Side-chain choices in a minibinder for pyridoxine/pyridoxamine 5'-phosphate oxidase

The target is bacterial pyridoxine/pyridoxamine 5'-phosphate oxidase.

Target sequence: MNRDLAQMRRDYHLTPLLEEQAGQTPWPLFEIWMQEAIQSPHQDANAMLLSSVDTQGQPHARIVLLKGYSTEGLVFYTNYQSAKGQEIAQSPKVALTFWWEALERQIRIEGEARQLAPEASDTYFQSRPRDSQLGAWASAQSQILQSREQLSERFQQLQDQYPENAPIPRPAHWGGYCVHPHTFEFWQGQPNRLHDRLRFERHPASDWQLVRLSP

Starting binder sequence: EEKPVYLLLPNKAREINPDADYKLLFKIKNEEDIERIAKERGDSKEEKEILRKFAKDMLKLEE

Every structure and outcome here is a computed prediction, and none comes from an experiment.

Problem: The starting binder is our parent, the design to beat. What happens with D57W, in its third helix?

Solution: The mutant ranks lower. Binder D57 rests against target A120 and hydrogen-bonds to target T123, whereas W57 yields no reliable model of the complex. The bulky indole probably cannot replace a small polar group here, so the parent stays.

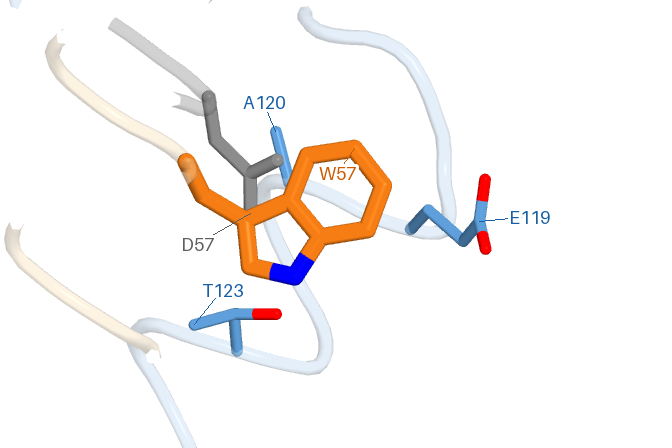
D57W, with the old side chain in gray, the new one in orange and target E119, A120 and T123 in blue. These views use one predicted model apiece and draw its polar contacts as dashes; the text counts only contacts that most of the models share.

Problem: How does L61Y fare, in the binder's C-terminal loop?

Solution: It ranks about level with the parent and is not kept. Binder L61 lies against target E72, L116 and C178, while Y61 finds no lasting partner. Elsewhere, binder Y22 picks up target I38, which may offset the loss.

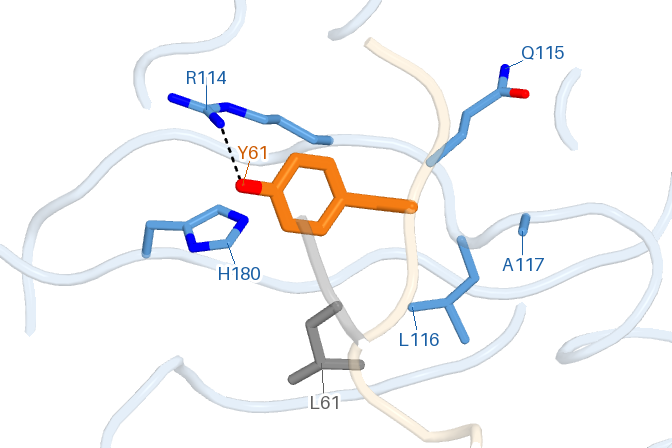
L61Y near target R114, Q115, L116 and H180, with the parent overlaid on the mutant's pose.

Problem: What does V5S do in the binder's first strand?

Solution: It is expected to reduce affinity sharply. Binder V5 only grazes target Y69 and S70, yet with serine the binder cannot be placed with confidence. Such light contacts hardly explain the drop. Valine favors strand geometry, so its role may be to hold the strand in shape.

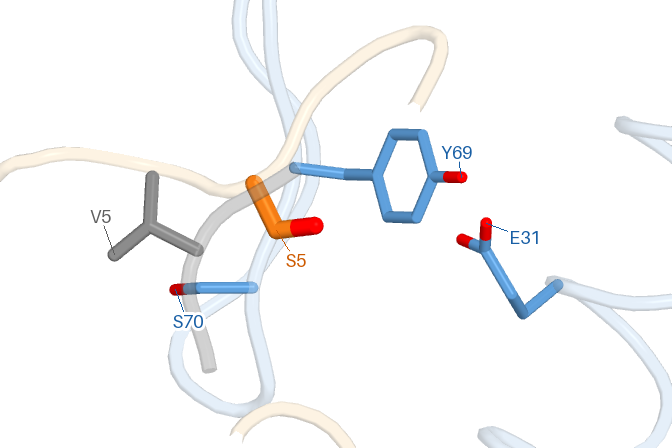
V5S beside target E31, Y69 and S70.

Problem: And if the same position takes an aromatic ring, V5F?

Solution: This mutant underperforms in silico, though less severely than the serine. No dependable complex shows how F5 would meet target Y69 and S70. Together, the two mutants suggest that the position prefers a side chain both hydrophobic and compact, and V5 remains.

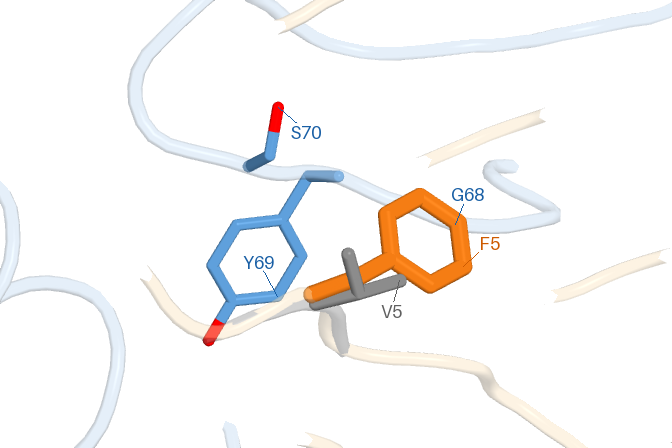
V5F beside target G68, Y69 and S70.

Problem: What should we expect from E62H, near the binder's C-terminus?

Solution: The ranking hardly moves, and the parent is retained. Binder E62 sits near the like charge of target E72, but also touches and hydrogen-bonds to target H180. H62 instead hydrogen-bonds to target S70 and leans on target S70 and E72. This looks like an even exchange.

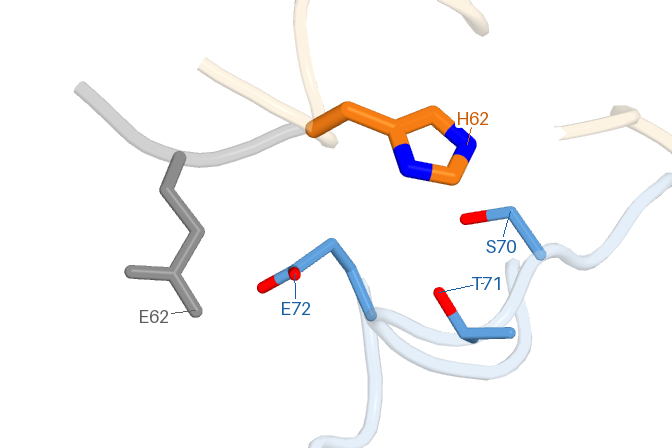
E62H with target S70, T71 and E72, the parent superposed on the mutant's pose.

Problem: Back at binder position 61, what comes of L61A?

Solution: Alanine ranks below the parent. Leucine's contacts with target E72, L116 and C178 give way to an uncertain binding mode. Since tyrosine is tolerated without those contacts, side-chain bulk may matter more here than any particular partner.

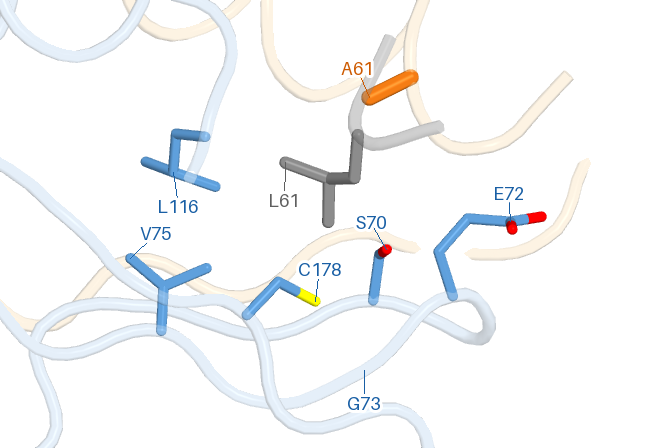
L61A overlaid on the parent's pose, near target E72, V75, L116 and C178.

Problem: How does L7S/L61T, which alters both the first strand and the terminal loop, compare with the parent?

Solution: It ranks far lower. Binder L7 only brushes target K67 and G68, and the mutant has no trustworthy placement. Serine might destabilize the strand, and threonine, like alanine, might be too small at position 61, but the two effects cannot be separated.

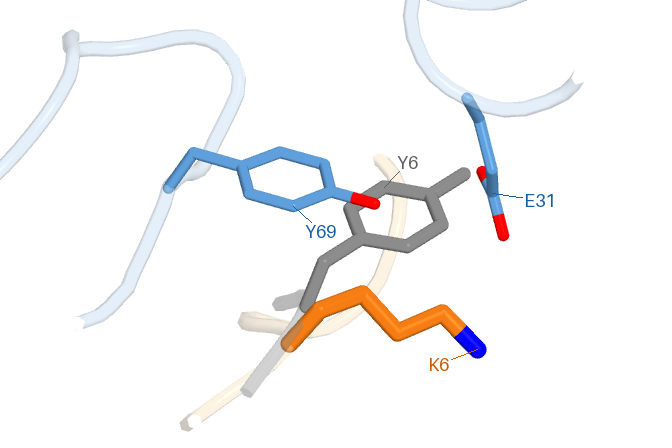
Y6K beside target E31 and Y69.

Problem: What is the effect of Y6K alone?

Solution: A large loss of affinity is predicted.

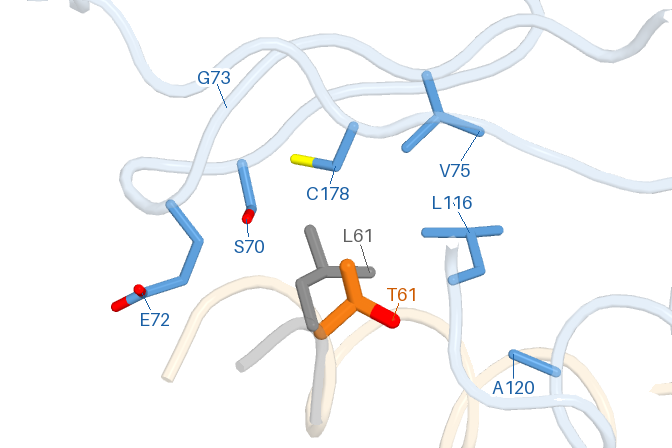
L61T overlaid on the parent's pose, near target E72, V75, L116 and C178.

Problem: Where does L8N/E62W land, with one mutation in the first strand and one in the terminal loop?

Solution: It underperforms badly in silico. Binder L8 nestles against target N46, L66 and K67, and its backbone hydrogen-bonds to that of K67. The mutant gives no convincing complex. A polar amide plausibly suits this packed site poorly, although the tryptophan may share the blame.

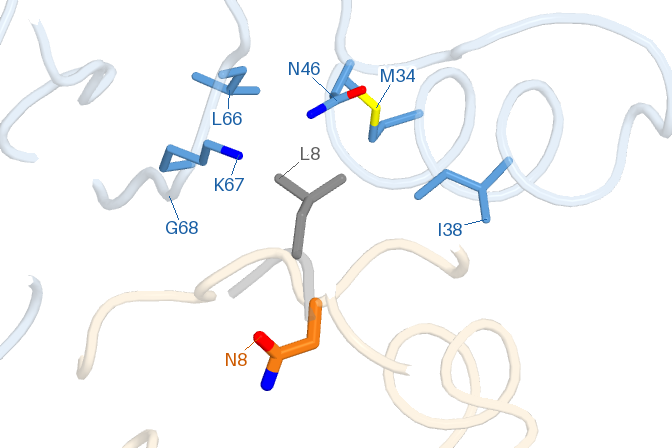
L8N among target M34, N46, L66 and K67.

Problem: Does P4A, in the loop just before the first strand, change anything?

Solution: Predicted affinity is essentially unchanged. Binder P4 skims target S70, and A4 skims target Y69, S70 and T71. Neither seems to contribute much to the interface, and the parent keeps its proline.

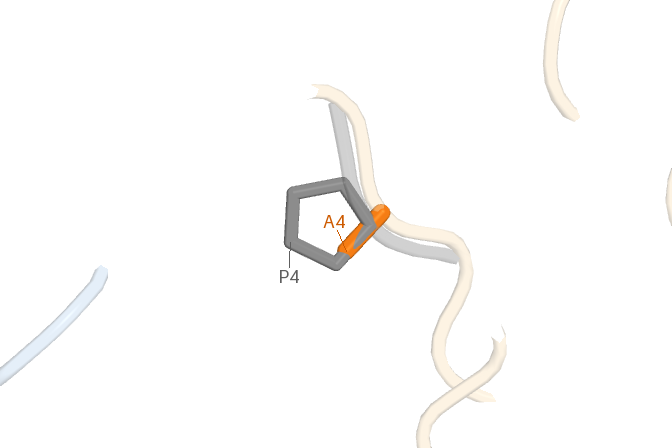
P4A, with no target residue near enough to be drawn.

Problem: What follows when two first-strand side chains grow, in V5L/L7Y?

Solution: The mutant falls far below the parent in rank. Binder V5 lightly touches target Y69 and S70, and binder L7 does the same with target K67 and G68. Their replacements cannot be positioned reliably. Larger groups may disturb the strand's packing, though either mutation could be responsible.

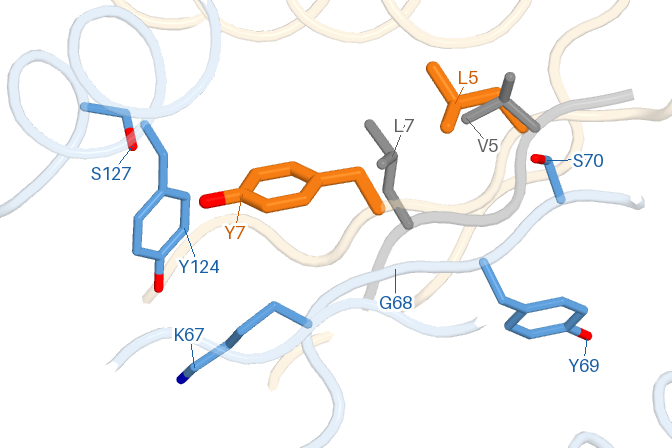
V5L/L7Y overlaid on the parent's pose, with target K67, G68, Y69, S70 and Y124.

Problem: What about F54I, in the third helix?

Solution: It outperforms the parent in silico and takes its place. Binder F54 meets target Y124, while I54 meets both T123 and Y124, and binder I50 gains target Q126. The smaller, branched side chain may let the binder's helix settle more snugly against the target's.

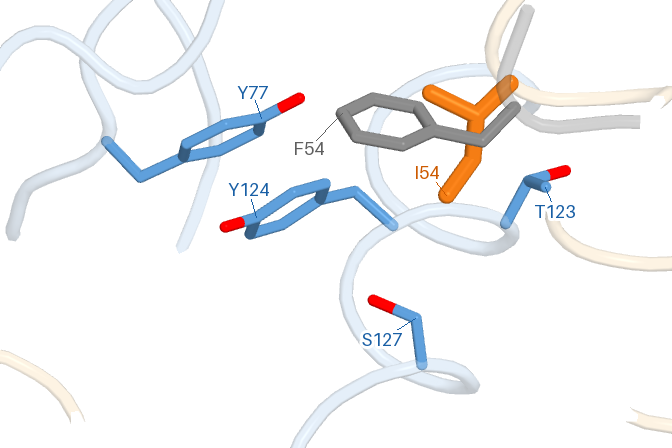
F54I facing target Y77, T123, Y124 and S127.

Problem: With F54I in the parent, how does E62S perform?

Solution: It ranks much lower. In this parent, binder E62 only just reaches target E72 and R114, and S62 is similarly marginal near target S70 and E72. Binder L61 swaps target E72 for L116, and binder V5 gains target S70. These modest shifts do not account for so large a drop.

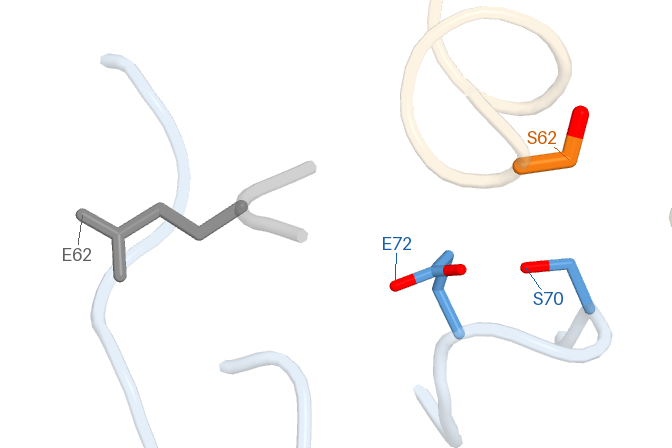
E62S near target S70 and E72, with the parent overlaid on the mutant's pose.

Problem: What do two leucines, I50L/E62L, bring to the third helix and terminal loop?

Solution: They are expected to reduce affinity, and neither is kept. Binder I50 contacts target Q126 and S127, but L50 retains only S127, while L62 settles on target S70. Binder I54 also loses target Y124, and binder L61 loses target E72. Looser packing between the helices is a possible cause, but neither mutation is tested alone.

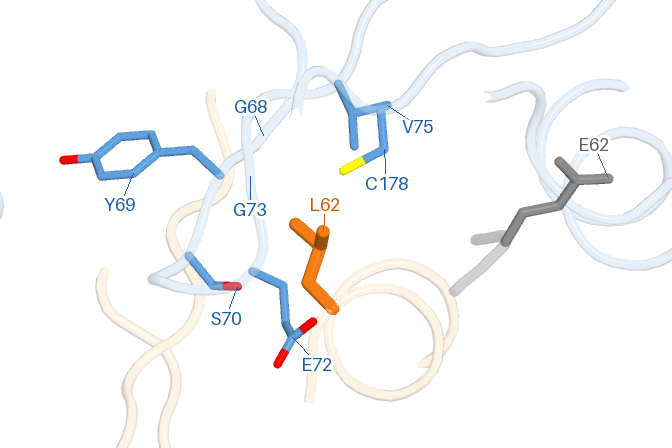
E62L near target Y69, S70, E72 and V75, the parent superposed on the mutant's pose.

Problem: What is the result of L8E, in the first strand?

Solution: Predicted affinity drops steeply. Leucine's fit against target N46, L66 and K67 is replaced by no well-defined complex at all. Burying a carboxylate is costly, and this result, like that of the mutant carrying L8N, fits a site that needs a nonpolar side chain.

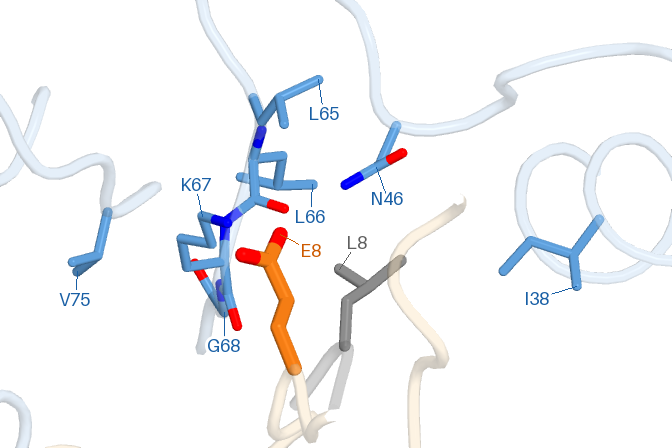
L8E overlaid on the parent's pose, among target I38, N46, L66 and K67.

Problem: How does L25V/I54N, in the second strand and third helix, turn out?

Solution: It underperforms the parent by a wide margin in silico. Binder L25 covers target M34, and binder I54 covers target T123 and Y124, whereas the mutant's docking is unresolved. Shortening one side chain and making the other polar may weaken both patches, in unknown proportions.

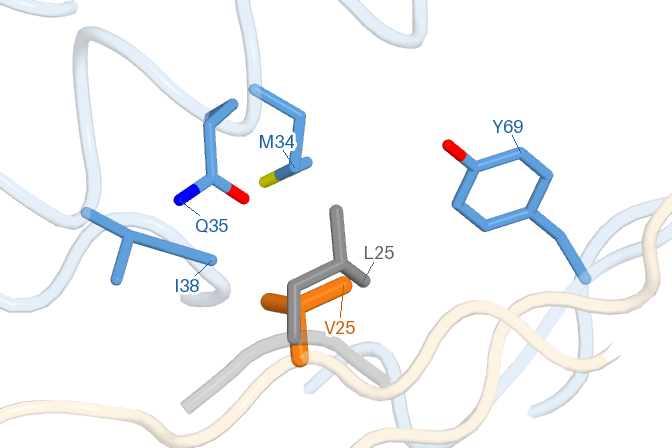
L25V overlaid on the parent's pose, near target M34, Q35, I38 and Y69.

Problem: What happens with Y22R/L59F, in the loops before the second strand and after the third helix?

Solution: The mutant ranks far higher and becomes the parent. Binder L59 scarcely reaches target E72, but F59 spreads across target G68, Y69, S70, E72 and V75. Binder Y22 has no consistent partner, and R22 makes only glancing contact with target I38 and S40 through Q43. Binder M58 gains target Y77 and Y124, although binder L61 loses target E72 and binder K23 comes near the like charge of target K67. The contacts suggest that the ring fills an underused surface, but the gain belongs to the pair.

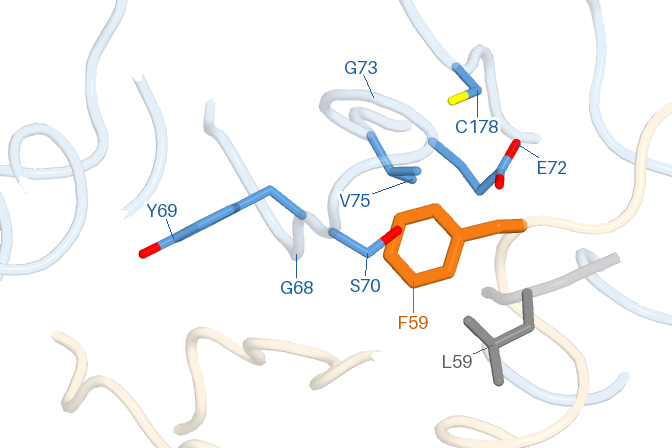
L59F against target G68, Y69, S70, E72 and V75, with the previous parent overlaid on the new pose.

Problem: On this parent, what does K23V do in the second strand?

Solution: It is expected to enhance affinity, and it is kept. Binder K23 holds a positive charge near target K67, whereas V23 tucks against target I38 and N46. Binder R22 now forms a salt bridge with target D44, binder D21 gains target I38 and binder L8 gains target M34. Packing is lost between binder L25 and target Q35, and between binder K27 and target E31. Relief of the repulsion and the new contacts probably outweigh those losses.

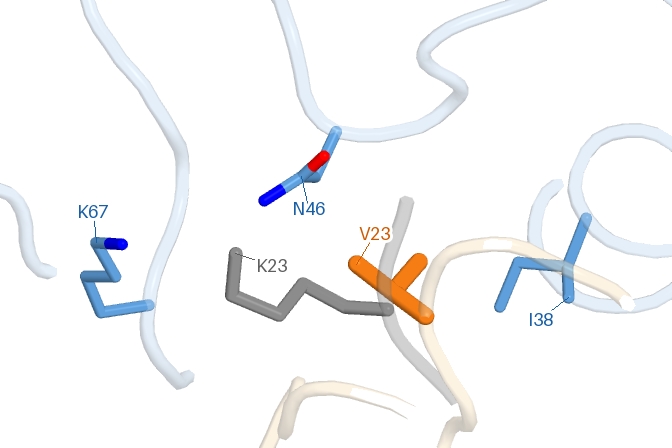
K23V beside target I38, N46 and K67.

The best design carries Y22R/K23V/F54I/L59F. It ranks far above the starting binder, and its interface is modelled with confidence.

Final binder sequence: EEKPVYLLLPNKAREINPDADRVLLFKIKNEEDIERIAKERGDSKEEKEILRKIAKDMFKLEE

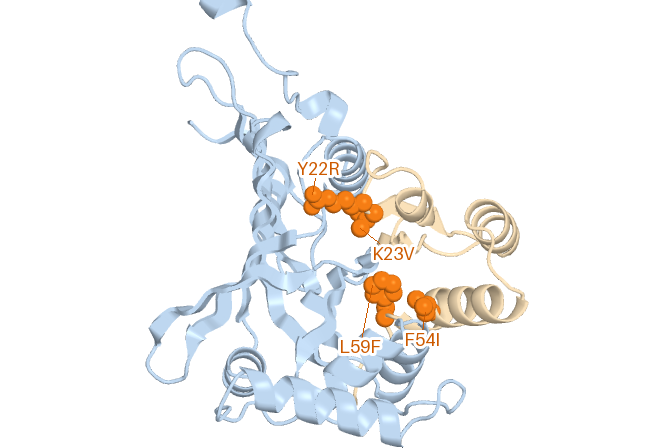
The whole final complex, with the target in pale blue, the binder in pale orange and the side chains that differ from the start as orange spheres.

What, then, does this target want? The predictions favor a binder strand that pairs with the backbone of target K67 and Y69. On that strand, Y6 hydrogen-bonds to target E31 and lays its ring against target E31 and Y69. The Y6K mutant ranks far lower with no reliable complex, probably because lysine cannot supply that flat surface. Nonpolar L8 is favored beside target M34 and L66, and V5 and L7 are best left alone despite their faint contacts.

Around this strand, the models favor compact hydrophobic residues: binder V23 against target I38 and N46, and binder I54 against target T123 and Y124. The best design also places M58 and aromatic F59 over target G68 and V75, with binder K3, R22 and K27 forming salt bridges to target E72, D44 and E31, respectively.

The predictions argue against polar or charged replacements in the first strand, tryptophan at binder position 57, a small residue at 61, serine at 62, and a positive charge next to target K67.